# Side-chain changes in a nanobody designed against a PadR family regulator

The target was a PadR family transcriptional regulator from Thermoprotei.

Target sequence: MSRAYRRLVRKLTVEVLWLYVAKVIADSGPMRAYDIRKAIEARFGFRPRAMTVYTVVYRMVREGLLQPVRVGDSTVYSLTELGRRELEAALEYLKRVVLGLSSGSGGPSP

Starting nanobody, numbered sequentially along the chain: QVKLQESGGGLVQPGGSLRLSCASSVPTSSLLPMGWYRQAPGKQRELVAGIFADGTKHYADSVKGRFTISRDDAKNTVFLQMNSLTTEDTAVYYCNAMREERDDFVEYWGQGTQVTVSS

In silico complex, binder last:
Amino acid sequence: MSRAYRRLVRKLTVEVLWLYVAKVIADSGPMRAYDIRKAIEARFGFRPRAMTVYTVVYRMVREGLLQPVRVGDSTVYSLTELGRRELEAALEYLKRVVLGLSSGSGGPSP
Amino acid sequence: QVKLQESGGGLVQPGGSLRLSCASSVPTSSLLPMGWYRQAPGKQRELVAGIFADGTKHYADSVKGRFTISRDDAKNTVFLQMNSLTTEDTAVYYCNAMREERDDFVEYWGQGTQVTVSS
Repeated sequence: MSRAYRRLVRKLTVEVLWLYVAKVIADSGPMRAYDIRKAIEARFGFRPRAMTVYTVVYRMVREGLLQPVRVGDSTVYSLTELGRRELEAALEYLKRVVLGLSSGSGGPSP
Repeated sequence: QVKLQESGGGLVQPGGSLRLSCASSVPTSSLLPMGWYRQAPGKQRELVAGIFADGTKHYADSVKGRFTISRDDAKNTVFLQMNSLTTEDTAVYYCNAMREERDDFVEYWGQGTQVTVSS
């Protein structure tokens, strides 16, 4: 794989990790940060570092995309209404990017 | 440039304790997480413990209940209290910090300090 291709993969996985965090929670319901990391690896085939996942979760809580919920001695994270809307908007944006890049030379962008 | 300086490593008997320190050249309040990783010979580096500015803590399952991470922002220092040590805790321990820059994370690493648990 070229260096450019490897950069693309990193930019679309680890560097936008919040998308994958939001997606696994949206599909599976509230989960612990440890379980989020496992779910990302199982579903998407890449292994983010644990502290990177925890830092992304921390930021998403501060930004209002996730909310922590105490369950016994554990904390689980659920997707907020804002988090769901932001995930949907991001997926729609990525669809437009893929369509635009997949078009021939005569295909207009929005 | 964030510089991280570890100290407190050494040789200890099984069942013993050590306290690691990591001093930061910048205010620790400006760092999102700080934490400790370790790497044993022939193994991959693994997260041991992390602490955020709000006091939120994370531990690897293998050390939970035995190790305690803490921070003292007045001293710009993060500590790892390591109790009930076993030979499996023998590793180089690295301090790590992340700082938010340009909407992303930049990681900083210390030089490492050796912890050896042996009879």

All structures and effects reported here were computed rather than measured, with each effect reflecting how a prediction model rated the interface.

## P33V

The first change replaced P33 in the binder's CDR1 with valine, starting from a design that had no reliable placement on the target. It was predicted to be helpful, and the mutant became the parent sequence. V33 rested against target M51, suggesting that a small branched hydrocarbon suited the nonpolar methionine side chain.

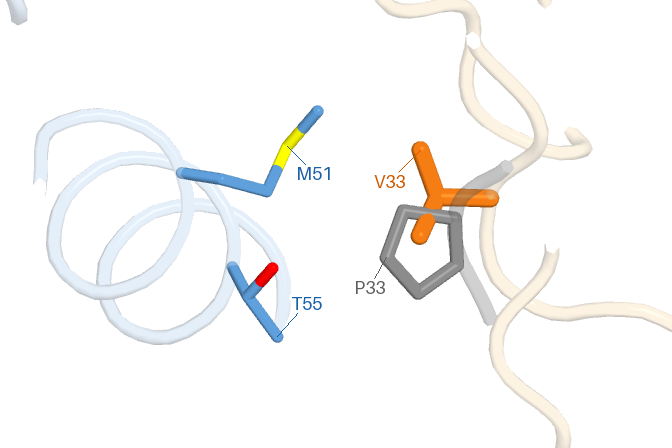
P33V beside target M51 and T55, with the old side chain gray, the new one orange and target residues blue. The close-ups each come from a single predicted structure, whose polar contacts are dashed; the text counts only contacts that most of the models share.

## F52N and F105E

Two binder phenylalanines were made polar: F52 in CDR2, which touched target M51, Y54, T55 and Y58, and F105 in CDR3, which touched T55 and R59. The pair scored level with the parent sequence and was not kept. N52 retained only Y58, whereas E105 kept both partners and formed a salt bridge with R59. That bridge and added packing by binder L32 and V33 may have offset the losses.

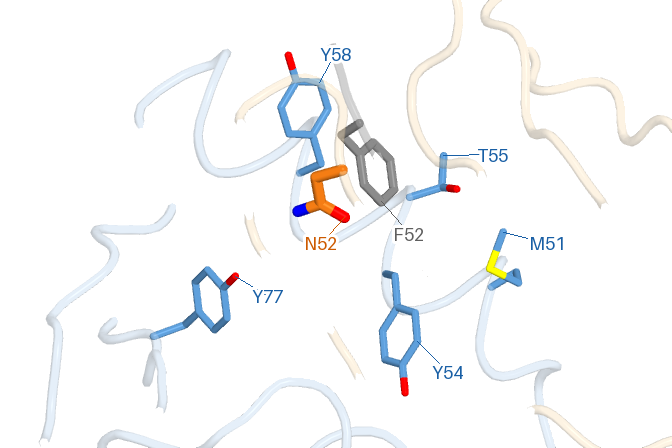
F52N with target M51, Y54, T55, Y58 and Y77.

## E100D

Binder E100, a CDR3 residue salt-bridged to target R62, was shortened to aspartate. This was expected to hurt. The mutant could not be placed with confidence, and since the charge was unchanged, the longer reach of glutamate probably mattered.

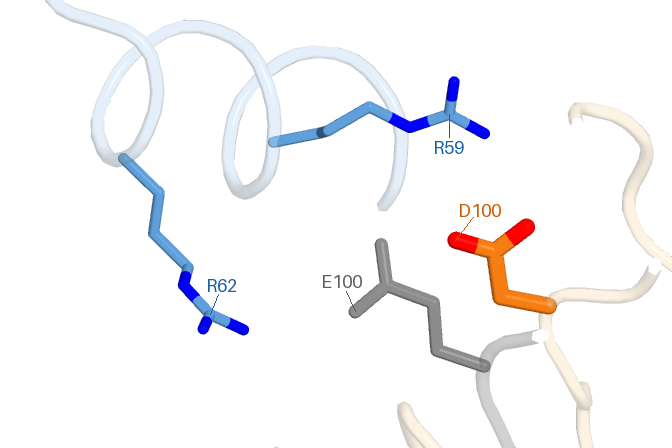
E100D with target R59 and R62.

## F105W

Tryptophan replaced binder F105, whose ring lay against target T55 and R59. The change was computed to be favorable and was carried forward. W105 preserved both contacts and also reached target T52, so the gain plausibly came from the larger ring covering more of the helix.

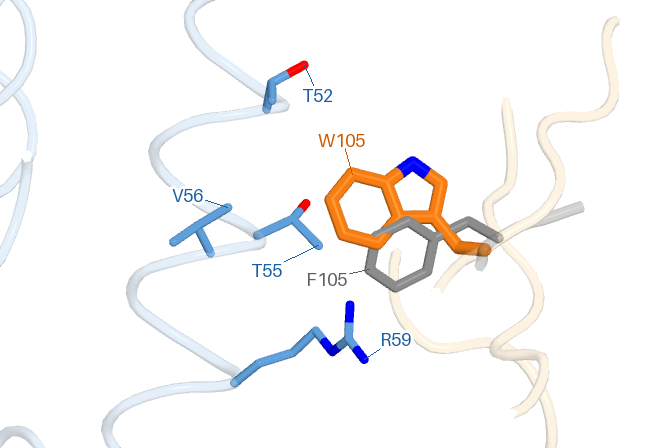
F105W with target T52, T55, V56 and R59.

## L32F

In CDR1, L32 sat against target T55 and Y58 and was changed to phenylalanine. The mutant scored far below the parent sequence. No dependable complex emerged, possibly because a flat, rigid ring could not reproduce the fit of the branched leucine.

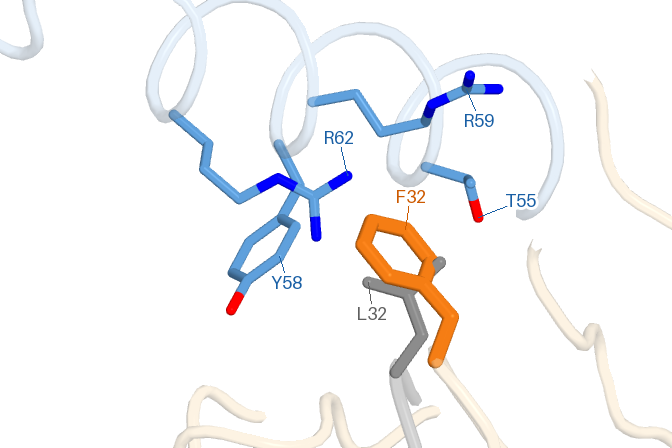
L32F with target T55, Y58, R59 and R62.

## L32W and H58F

The same leucine, next to target T55 and Y58, became tryptophan, while binder H58 in CDR2, which touched target Y54, became phenylalanine. Together they were predicted to be harmful. The binder shifted, placing W32 on T55 and R59, and F58 on M51 and Y54. Binder Y37 and D54 gained hydrogen bonds, but F52 lost two partners and E100 lost its salt bridge to target R62. The shift seemed to cost more than it returned.

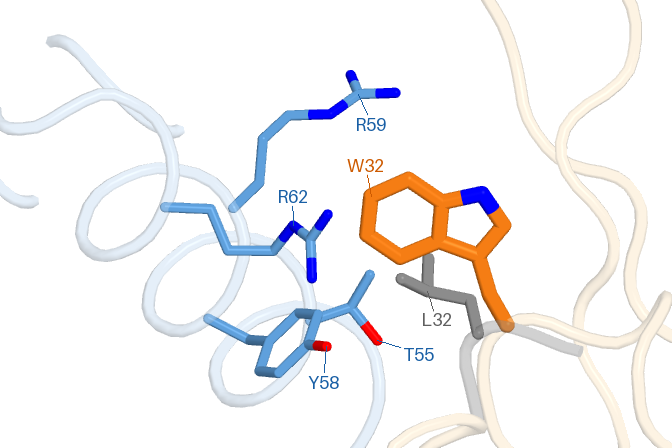
L32W with target T55, Y58, R59 and R62.

## L32N and F52Q

Amide side chains replaced binder L32 and F52, which both contacted target T55 and Y58, with F52 also reaching M51 and Y54. The result was computed to be strongly unfavorable, and the binder had no settled position. Removing two hydrophobic groups from one patch was a likely cause, although their shares could not be separated.

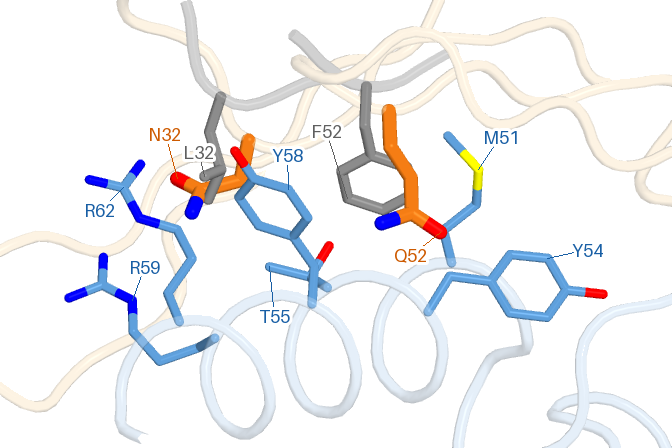
F52Q and L32N with target M51, Y54, T55, Y58, R59 and R62.

## G50R

Arginine was introduced at G50 in CDR2, which had only grazed target M51. It was expected to hurt severely. No convincing arrangement was found, and there was probably too little room for a long, charged side chain.

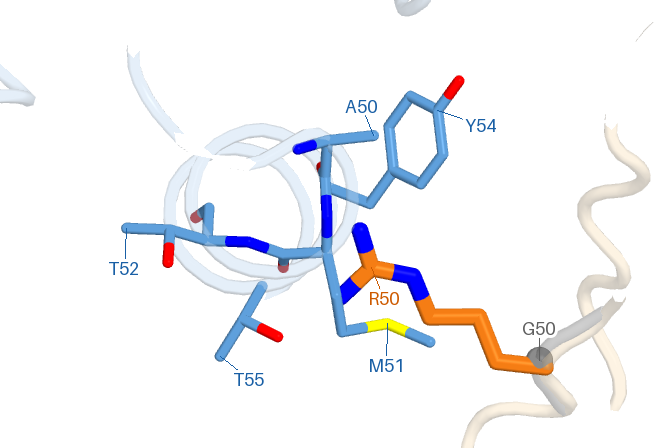
G50R laid onto the parent's pose, with target A50, M51, T52, Y54 and T55.

## L32G and D103Y

This mutant removed the binder L32 side chain from target T55 and Y58 and put tyrosine at binder D103, which made a backbone hydrogen bond to target R59. It scored well below the parent sequence and lacked a reliable pose. The tyrosine may have contributed, but every mutant lacking L32 had fared poorly, which pointed toward the leucine.

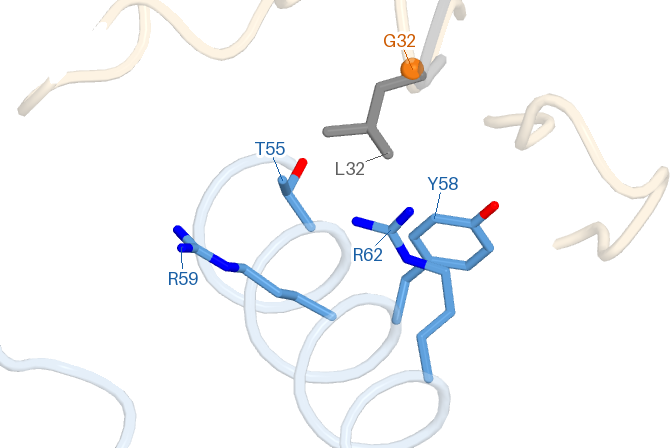
L32G with target T55, Y58, R59 and R62.

## T56P

T56 in CDR2, which had no consistent contact with the target, was changed to proline. The change was predicted to be harmful. P56 made no steady contact either; binder F52 lost target M51, while binder D54 gained a hydrogen bond to target Y58. Proline restricts the backbone, so it may have acted through the shape of the loop.

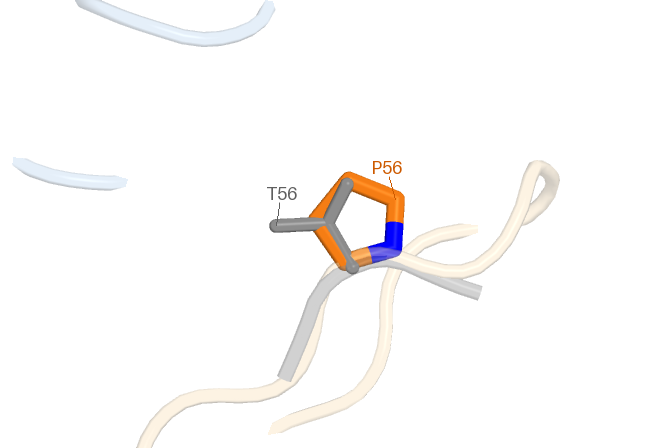
T56P, with no target residue close enough to be drawn.

## T56P and H58D

Proline at the noncontacting T56 was next combined with aspartate at binder H58, which lay against target Y54. This mutant scored above the parent sequence and replaced it.

D58 formed a salt bridge with target R32, hydrogen-bonded to Y54 and the backbone of Y34, and packed against both tyrosines. P56 now touched target T75. Binder V33 gained target Y54 and binder Y37 engaged M51, although F52 lost M51 and T55. Because proline alone had been unfavorable, the aspartate appeared responsible in this background, probably by supplying a compact acid to a site rich in hydrogen bond donors.

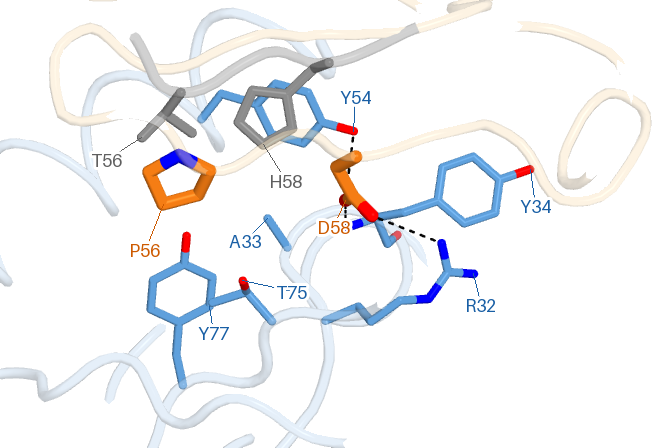
H58D and T56P with target R32, A33, Y34, Y54, T75 and Y77.

## P56L

Leucine replaced binder P56, the neighbor of target T75. It was predicted to be harmless but brought no gain, so proline stayed. L56 touched target P68 instead, and binder V33 picked up T55, apparently an even exchange of packing.

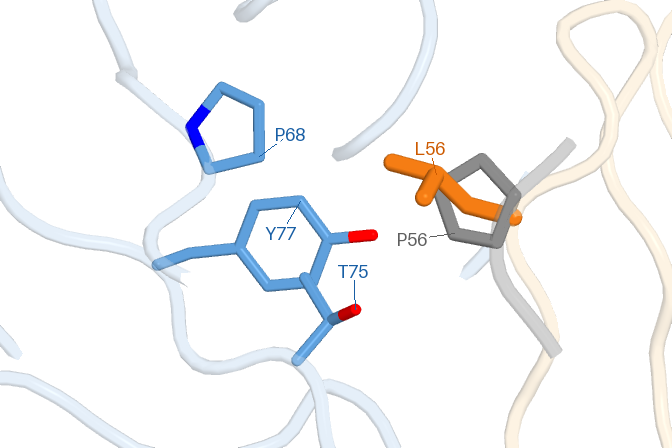
P56L with target P68, T75 and Y77.

## F52Y and A53G

Binder F52, lying on target Y54 and Y58, gained a hydroxyl, while A53, also on Y58, lost its methyl group. The pair was computed to be highly unfavorable, leaving no trustworthy pose. A poorly accommodated hydroxyl, lost alanine packing or a more flexible loop could each have been responsible.

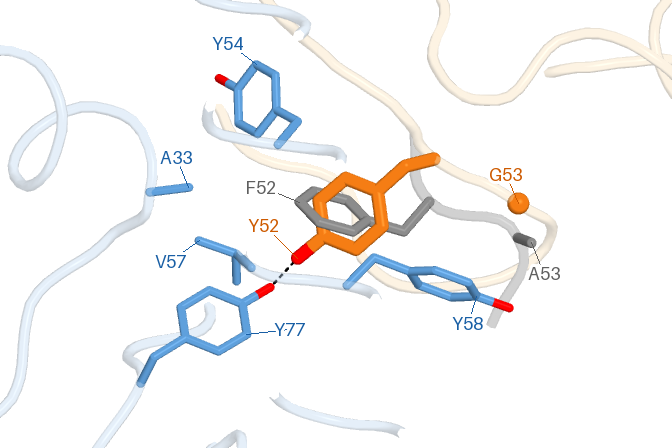
F52Y and A53G with target A33, Y54, V57, Y58 and Y77.

## Y59I

Isoleucine was substituted for Y59 in CDR2, which made a backbone hydrogen bond to target R32. The mutant scored far below the parent sequence. That bond survived, but binder L47 lost target Y34 and M51, and binder A53 lost Y58. The tyrosine may therefore have supported the surrounding binder surface.

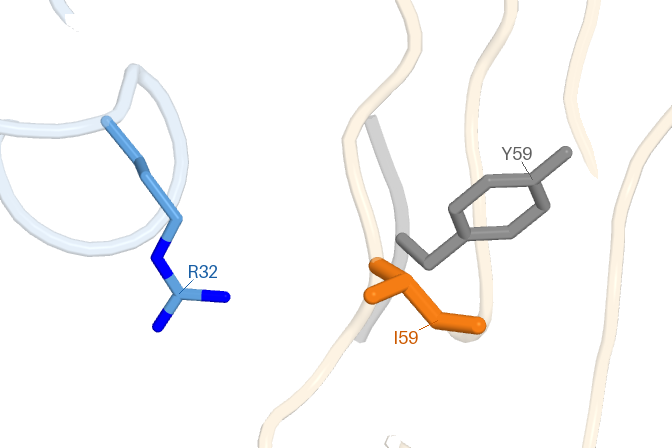
Y59I with target R32.

## F52L

Binder F52, in contact with target Y54 and Y58, was changed to leucine alone. This was expected to hurt. L52 kept both tyrosines and binder V33 gained target T55, but L47 parted from target M51 and D103 lost its backbone bond to R59. Leucine perhaps seated the binder differently, though the local contacts did not explain the decline.

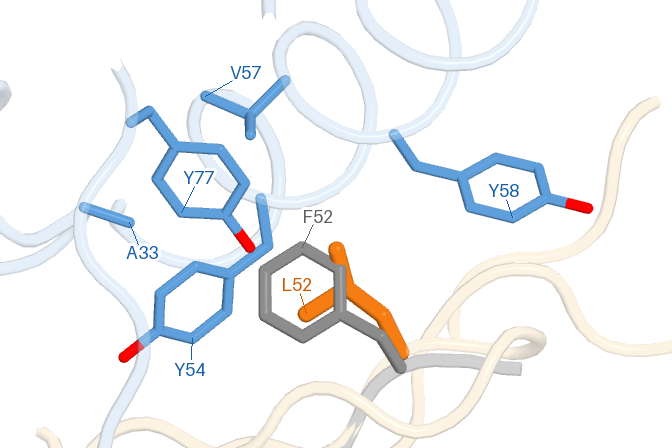
F52L with target A33, Y54, V57, Y58 and Y77.

## G50D and D58E

Aspartate replaced binder G50, now just brushing target Y54, and glutamate replaced binder D58, which engaged R32, Y34 and Y54. The combination was predicted to be very harmful. No well-defined complex remained. Crowding at position 50 would agree with G50R, but the longer acid might also have disrupted the network at position 58.

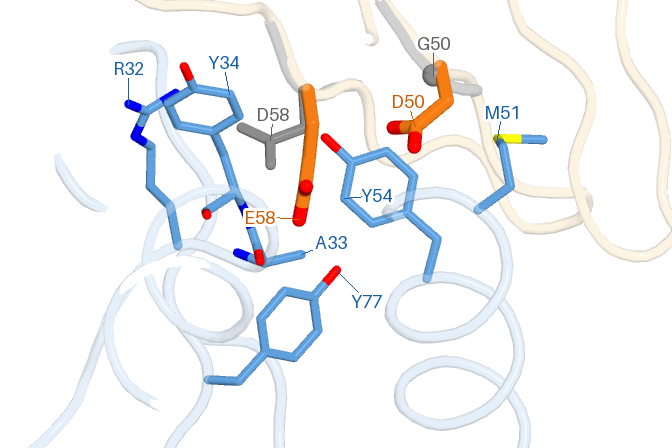
D58E and G50D laid onto the parent's pose, with target R32, A33, Y34, M51, Y54 and Y77.

## N96I and R102G

Two CDR3 residues were changed: N96, which rested on target M51, to isoleucine, and R102, in marginal contact with target R59, to glycine. The pair was expected to help, and both entered the parent sequence.

I96 kept the M51 contact, G102 made a backbone hydrogen bond to R59, and binder E100 also packed against that arginine. Binder L47 and W105 lost target M51 and T52, respectively. Isoleucine plausibly suited the methionine better, and glycine removed a positive charge near R59, but neither change was tested alone.

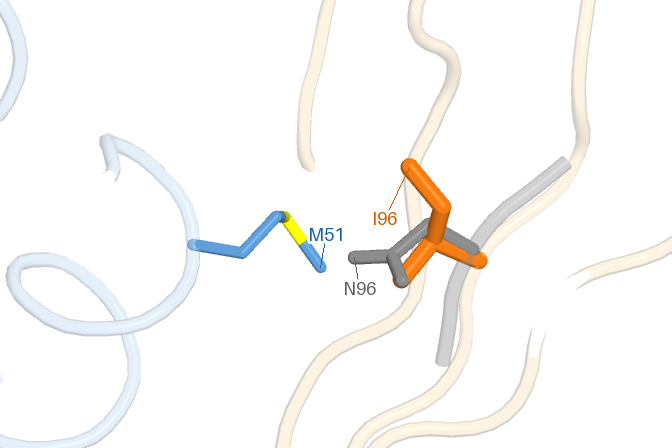
N96I with target M51.

## G35K

Lysine was placed at G35 in CDR1, which had only slight contact with target M51. The change was computed to be strongly unfavorable. The binder could no longer be positioned reliably, suggesting that this glycine left space that a long, charged group could not occupy.

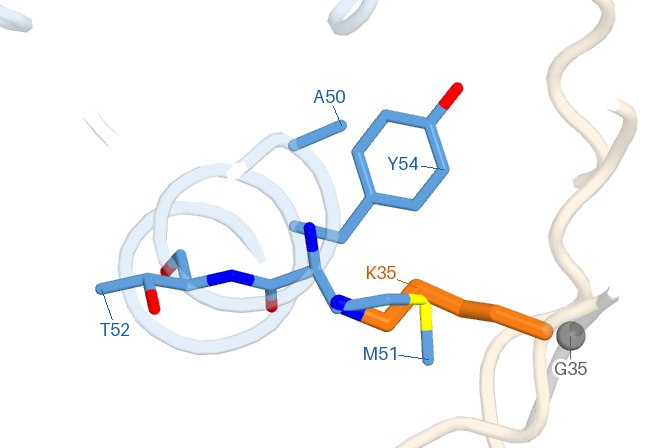
G35K laid onto the parent's pose, with target A50, M51, T52 and Y54.

## P56V and D103G

Binder P56, against target T75, became valine, and D103, with its backbone bond to target R59, became glycine. The mutant scored about the same as the parent sequence and was not adopted. Both contacts persisted, consistent with neither requiring the original side chain. Binder V33 gained target T55, while F52 lost V57, and target R59 lost its packing with E100 and its bond to G102.

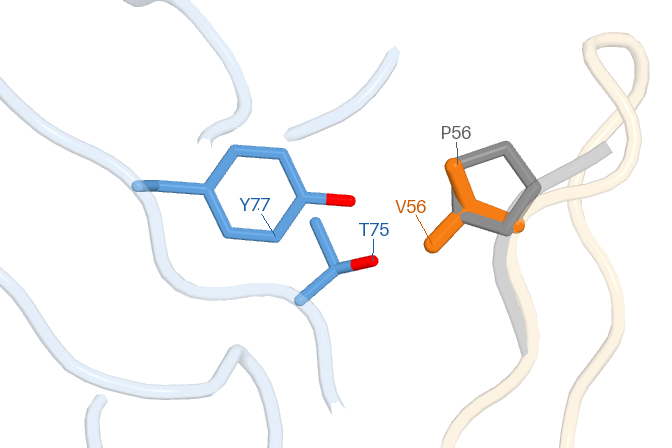
P56V with target T75 and Y77.

## The design carrying P33V, T56P, H58D, N96I, R102G and F105W

The best design combined these six changes, scored far above the starting nanobody and had a confidently predicted interface.

Final sequence: QVKLQESGGGLVQPGGSLRLSCASSVPTSSLLVMGWYRQAPGKQRELVAGIFADGPKDYADSVKGRFTISRDDAKNTVFLQMNSLTTEDTAVYYCIAMREEGDDWVEYWGQGTQVTVSS

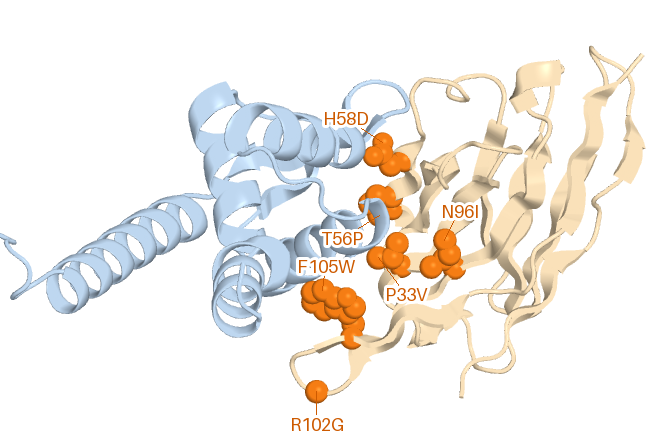
The final complex, with the target pale blue, the binder pale orange and side chains that differ from the start as orange spheres.

The predictions favored a largely hydrophobic surface over the target helix bearing M51, Y54, T55 and Y58. Binder V33, Y37, I96 and M98 gathered around M51, while L32, F52 and A53 met Y58, and the large ring of W105 covered T55, V56 and R59. Leucine was the preferred residue at binder position 32, and phenylalanine outperformed leucine at 52.

Around this center, the predictions favored acids of suitable length facing the target's basic residues. Binder D58 paired with R32 and hydrogen-bonded to Y34 and Y54, and E100 reached R59 and R62. Binder D61 and E107 added salt bridges, while positions 102 to 104 held target R59 through backbone hydrogen bonds. With D58 present, binder position 56 accepted proline, leucine or valine.

The changes to avoid, on the same computed evidence, were large or charged side chains at binder G35 and G50, a shorter acid at E100, replacement of L32, and isoleucine at Y59. Changes at F52 were also risky, as only asparagine, accompanied by F105E, was predicted to be harmless.